Interviewer: The target is peptide-methionine (R)-S-oxide reductase from Sar, with this sequence: MSDAEIKEAAKPLSPFQQRVLLEAATEPAFTGKTTNGYAWDNKEQGVYVSPISGEPLFSSKAKYNSGTGWPSFWAPVSSETVLERTDPNDMESLPQIFWRTEVLDRASMTHLGHVFNDGPEPTGKRYCINAAALKFVPGEAPAGDPKQASKRTLSLFG

The starting minibinder is: MKEKDKRLIKEVLERLENFYLKNKGKISILIIMIVVFLLIDYVKVDDKEIREKIKNAILELIEEDKEKTGDEELYEELKKEALEIMEKK

Structure prediction before any mutation:
Amino acid sequence: MSDAEIKEAAKPLSPFQQRVLLEAATEPAFTGKTTNGYAWDNKEQGVYVSPISGEPLFSSKAKYNSGTGWPSFWAPVSSETVLERTDPNDMESLPQIFWRTEVLDRASMTHLGHVFNDGPEPTGKRYCINAAALKFVPGEAPAGDPKQASKRTLSLFG
Amino acid sequence: MKEKDKRLIKEVLERLENFYLKNKGKISILIIMIVVFLLIDYVKVDDKEIREKIKNAILELIEEDKEKTGDEELYEELKKEALEIMEKK
Repeated sequence: MSDAEIKEAAKPLSPFQQRVLLEAATEPAFTGKTTNGYAWDNKEQGVYVSPISGEPLFSSKAKYNSGTGWPSFWAPVSSETVLERTDPNDMESLPQIFWRTEVLDRASMTHLGHVFNDGPEPTGKRYCINAAALKFVPGEAPAGDPKQASKRTLSLFG
Repeated sequence: MKEKDKRLIKEVLERLENFYLKNKGKISILIIMIVVFLLIDYVKVDDKEIREKIKNAILELIEEDKEKTGDEELYEELKKEALEIMEKK
């Protein structure tokens, strides 16, 4: 997607939702809602899509309660729709031991959150995602597929 | 963001990095990172009710990891570090 297309898709979103998606701001724990008003601890069946690209990102069937106050998933819907990289903001501002692996929507390159290696079976992964970076579509959801999670363990952070 | 909050966030990073390095091999960096980023949120949030939820999450996560390892002294020290920071807010 072009920068202009991304900004146009972001216009209906709140200023804070735009800062999360476009500037990698993090929503405070226990406060998040999807762009269409579902709470961070939403337990309904459905698919979490990008509010920017419309791509399916996470399934409710891979969602679990991590105790952290953010939506948590043990895998994305597809490894092809997400991108993982060392968080460039962490590299600028934090000691290396605290550098996280950022997760982005590949289609729009918008920030979603981070992935860690302290998650549950079957993947051991915790995709810790800002609710403000997601739109929830209620309904039938794809089964979680462990093969879609990151297979590579980063040395310190997952 | 307030200058006091910026200094407190710097203190969070310094104290928890030092704690991790001092106790390397006894505690996972992953639990330390959860505690660090929740403490940063605690410092940034003005709503007392949300701060209380964050505090409870920190304490519960520390307790859960203590139960897994059985190292009471280590996790009481981690709890003390977190509580001292939160009291300064």

Designer: Every structure and change in binding here is a computed prediction, with nothing measured at the bench.

Interviewer: The first candidate makes two swaps in the binder, I to K at position 32 and D to T at position 41. I32 touches target F98, while D41 meets target P28 and W70 and hydrogen-bonds to the backbone of A29. What happens?

Designer: It ranks far lower than the start and cannot be placed reliably on the target. Putting a charge beside an aromatic ring could hurt, as could disturbing the hydrogen bond, but the effects can't be separated.

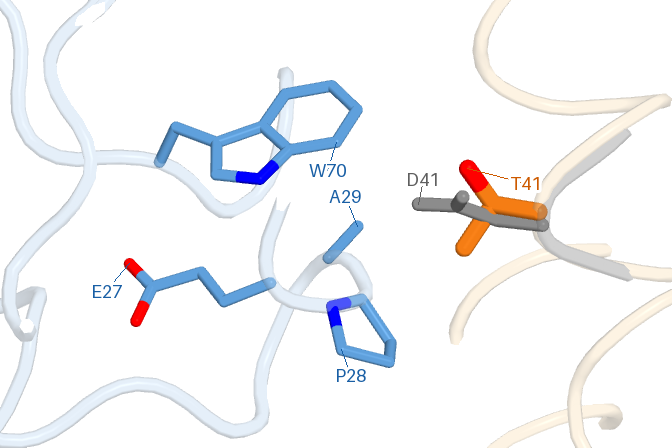
D to T at position 41, overlaid on the earlier pose, with the old side chain gray, the new one orange and target E27, P28, A29 and W70 blue. Here and below, any dashes link polar atoms that lie close in one sampled model; a bond that most other predictions lack is treated as absent in the text.

Interviewer: What about F to M at position 37 with L to A at position 61? F37 lies against target L94 and R100, and L61 grazes target S66 and G67.

Designer: This is a far poorer predicted binder, with no dependable binding arrangement. Both swaps remove nonpolar bulk, and either could be responsible.

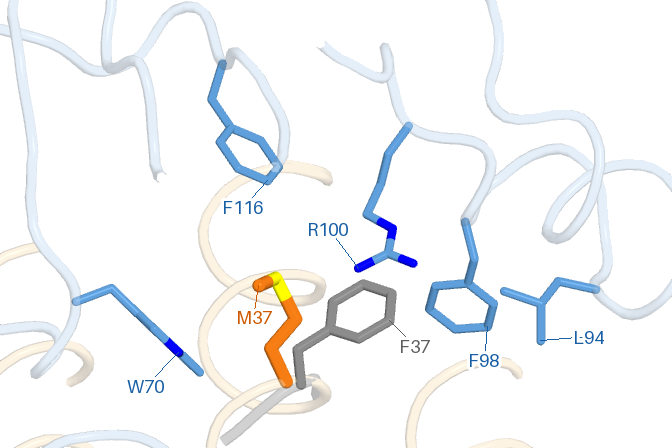
F to M at position 37, with target W70, L94, F98, R100 and F116.

Interviewer: And F to I at position 37 alone, beside the same target L94 and R100?

Designer: It ranks far lower, and its placement is again uncertain. Isoleucine is hydrophobic too, so its short, branched shape may be what fails to suit this site.

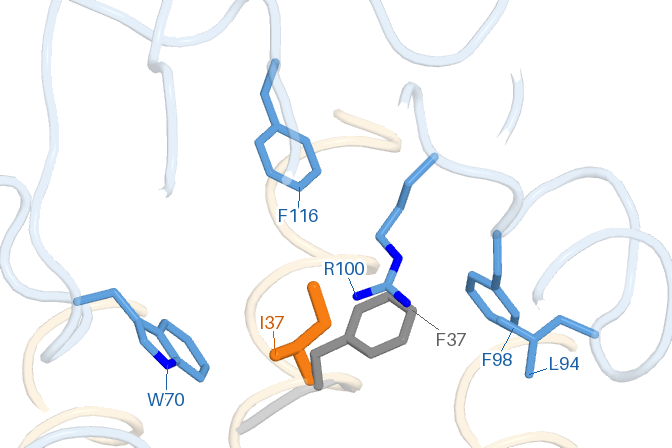
F to I at position 37, overlaid on the earlier pose, with target L94, F98 and R100.

Interviewer: How does L to M at position 61 fare, where the binder's third helix just brushes target S66 and G67?

Designer: It is predicted to bind worse. M61 reaches target T68, but binder I32 loses target F98 and binder I34 loses target R126. The longer side chain may shift the binder at the expense of contacts elsewhere.

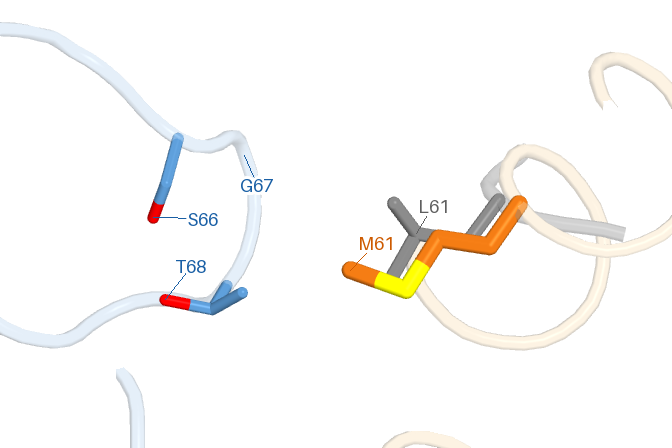
L to M at position 61, with target S66, G67 and T68.

Interviewer: In the binder's second helix, L38 rests against target W70. What does L to I at position 38 do?

Designer: The swap is predicted to be strongly deleterious. I38 touches target T68 instead of W70, although binder F37 gains target F98. Leucine branches farther from the backbone, which probably helps it reach the tryptophan.

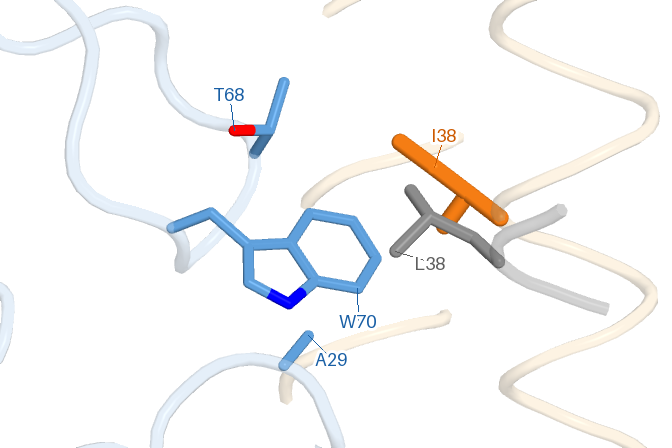
L to I at position 38, with target A29, T68 and W70.

Interviewer: Next is F to E at position 37, replacing the ring that meets target L94 and R100.

Designer: That ranks higher and becomes the running best. E37 forms a salt bridge with target R100 and touches W70, while binder L61 gains target T68. Pairing with the arginine's positive charge plausibly makes up for losing the ring, something isoleucine cannot offer.

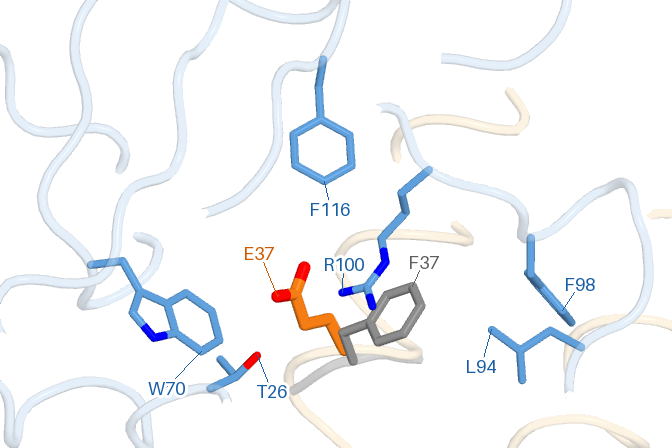
F to E at position 37, with target W70, L94, F98 and R100.

Interviewer: With E37 carried forward, what about V to E at position 45? This binder loop residue touches target P28.

Designer: The candidate is predicted to bind much worse. E45 only skims P28, which suggests that a compact nonpolar side chain suits the proline ring better than a flexible, charged one.

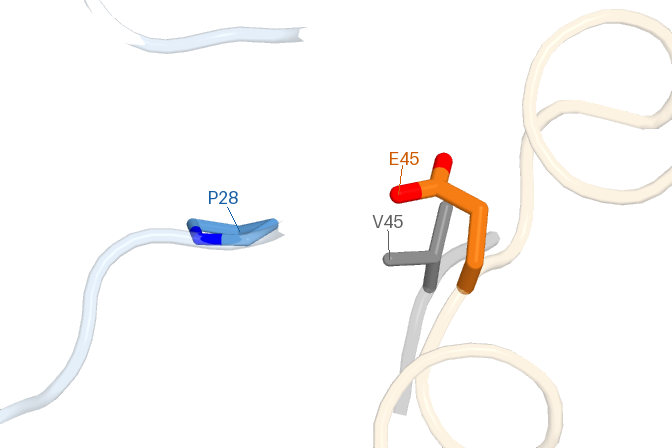
V to E at position 45, with target P28.

Interviewer: K53, in the binder's third helix, lies along target F30. How does K to F at position 53 do?

Designer: It ranks far lower than the running best. F53 still meets F30, and binder L61 loses target T68. Those modest changes don't explain so large a drop.

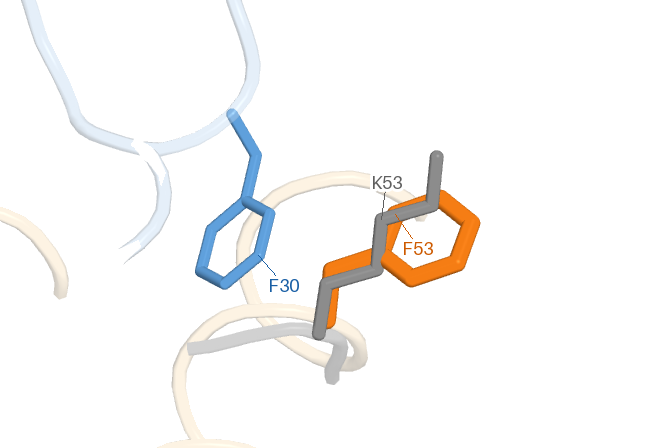
K to F at position 53, with target F30.

Interviewer: In the binder's first helix, E17 contacts target P95, I97 and F98. What follows from E to D at position 17?

Designer: It is predicted to destabilize the complex greatly. D17 keeps I97 and F98 but loses P95, while binder L30 picks up target F116. The charge is unchanged, so the shorter reach is the likely problem.

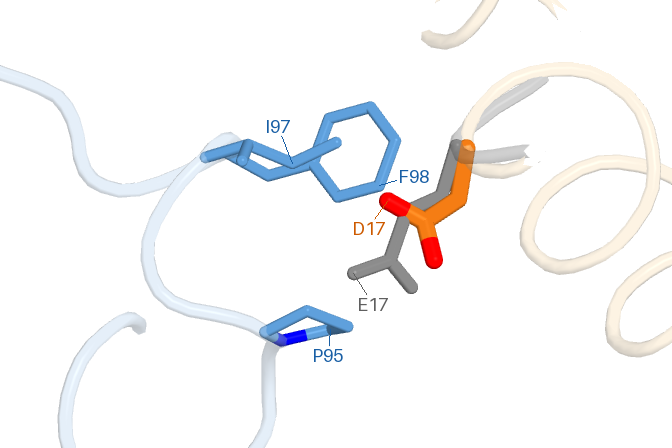
E to D at position 17, with target P95, I97 and F98.

Interviewer: And L to A at position 38, the leucine next to target W70?

Designer: That gives a much poorer predicted binder, with no trustworthy placement. Alanine presumably leaves a gap beside W70. Taken with the isoleucine result, it suggests that both size and shape matter here.

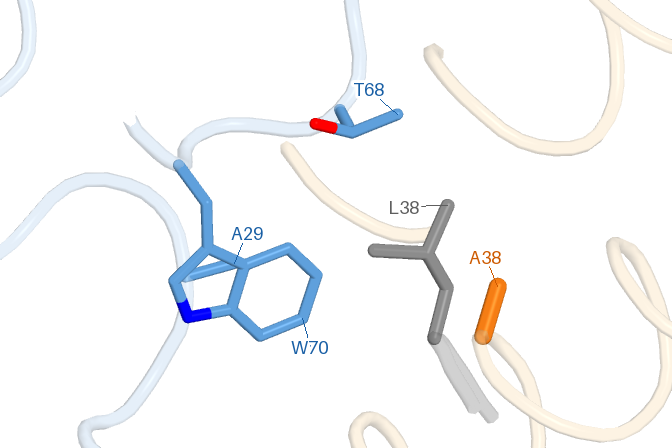
L to A at position 38, with target A29, T68 and W70.

Interviewer: L30, in the binder's second helix, touches target N117 and D118. What about L to N at position 30?

Designer: The swap is predicted to be beneficial, and N30 joins E37 in the running best. N30 keeps only the D118 contact. Binder E37 gains target F116, and binder I29 loses target I97. A polar amide may sit more comfortably than leucine beside this polar loop.

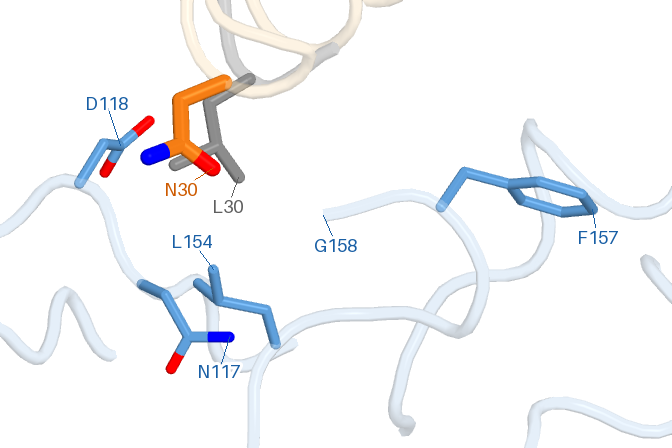
L to N at position 30, with target N117, D118 and F157.

Interviewer: Now take I to K at position 34 together with E to F at position 37. I34 touches target R126, while E37 contacts target F116 and has its salt bridge with R100.

Designer: The pair ranks higher and becomes the running best, with N30 retained. K34 makes a salt bridge with target D118, though it also touches the like-charged R126. F37 lies against target L94, F98 and R100. Binder L13 gains target P95 and binder I32 regains target F98, while binder M33 and L61 lose target R100 and T68, respectively.

The new salt bridge may complement the ring's nonpolar contacts, but neither swap can take the credit alone. In particular, this doesn't show that phenylalanine by itself beats glutamate.

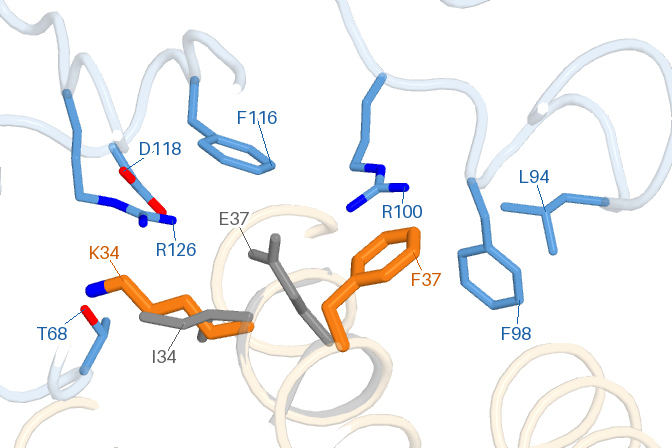
I to K at position 34 and E to F at position 37, with target L94, F98, R100, D118 and R126.

Interviewer: What does D to N at position 41 do? D41 still touches target P28 and W70 and hydrogen-bonds to the A29 backbone.

Designer: It is predicted to be about neutral, so D41 stays. N41 preserves those interactions, and binder I54 gains target A29. Shape and hydrogen bonding seem to matter more here than negative charge.

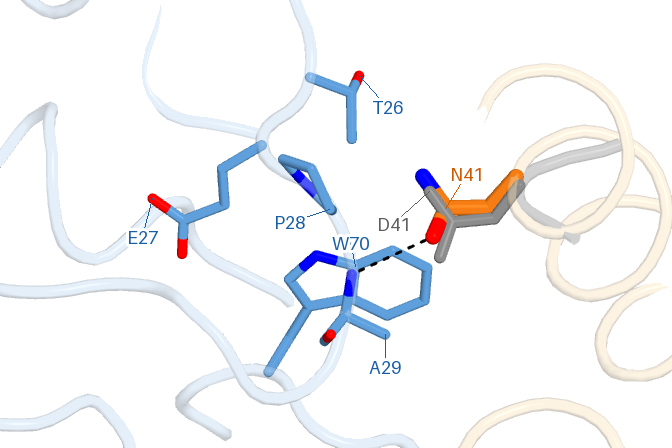
D to N at position 41, with target P28, A29 and W70.

Interviewer: Binder A57 sits against target F30. How does A to S at position 57 compare?

Designer: It ranks about the same and isn't carried forward. S57 keeps F30 and adds a hydrogen bond to the backbone of target G67. That bond may only repay the cost of taking the hydroxyl out of water.

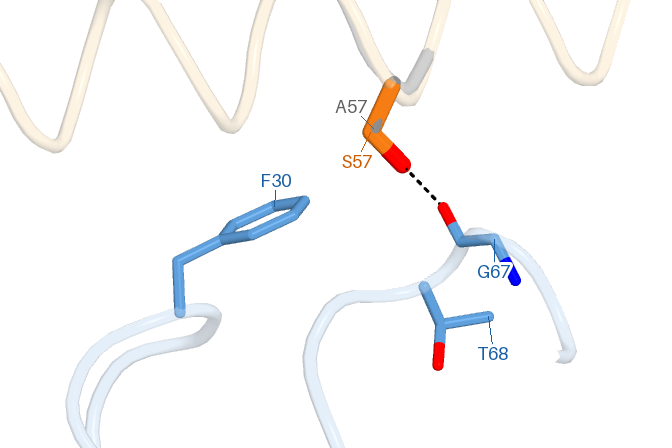
A to S at position 57, with target F30, G67 and T68.

Interviewer: Binder I54 also meets target F30. What about I to R at position 54?

Designer: That candidate is predicted to bind worse. R54 touches target P28, A29 and F30 and hydrogen-bonds to the A29 backbone. Binder Y20 gains target F157, and binder L38 gains target T68. However, binder D41 and V45 both lose target P28, and binder K34 loses its packing against target R126. The long arginine may displace neighbors whose contacts are worth more than its own.

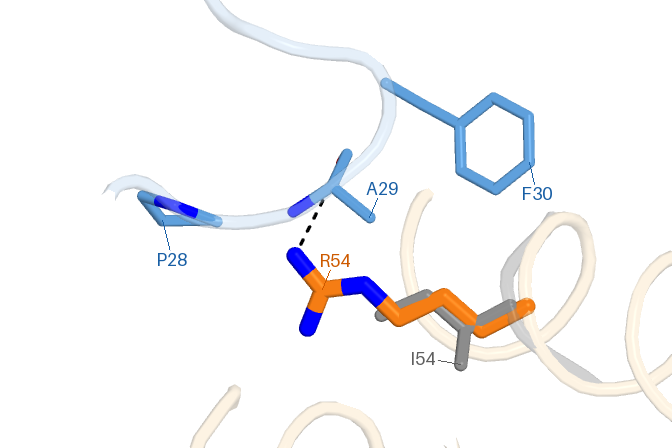
I to R at position 54, with target P28, A29 and F30.

Interviewer: Which design is best overall?

Designer: The one with L to N at position 30 and I to K at position 34, and with position 37 back at its original phenylalanine. It ranks far higher than the start, and its interface is predicted with confidence. Its sequence is: MKEKDKRLIKEVLERLENFYLKNKGKISINIIMKVVFLLIDYVKVDDKEIREKIKNAILELIEEDKEKTGDEELYEELKKEALEIMEKK

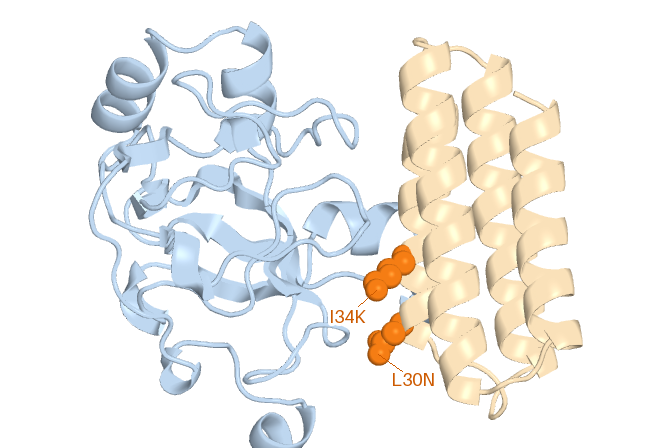
The final complex, with the target pale blue, the binder pale orange and side chains that differ from the start as orange spheres.

Interviewer: So what does this target want from a binder?

Designer: The predictions favor nonpolar cover for target L94, P95 and F98, supplied by binder L13, I32, M33, V36 and F37, with glutamate's full reach at position 17. Position 37 accepts either an aromatic ring or a glutamate paired with target R100. Near target D118, they favor polar N30 and, at least alongside F37, positive K34.

Around target W70 and P28, they favor leucine at binder position 38, valine at 45, and an aspartate or asparagine at 41 that bonds to the target backbone. Binder K53, I54 and a small residue at 57 cover target F30.

The predictions argue against shortening 17 or 38, isoleucine at 37 or 38, glutamate at 45, phenylalanine at 53, arginine at 54 and methionine at 61. They favor preserving the existing fit over adding contacts that unsettle it.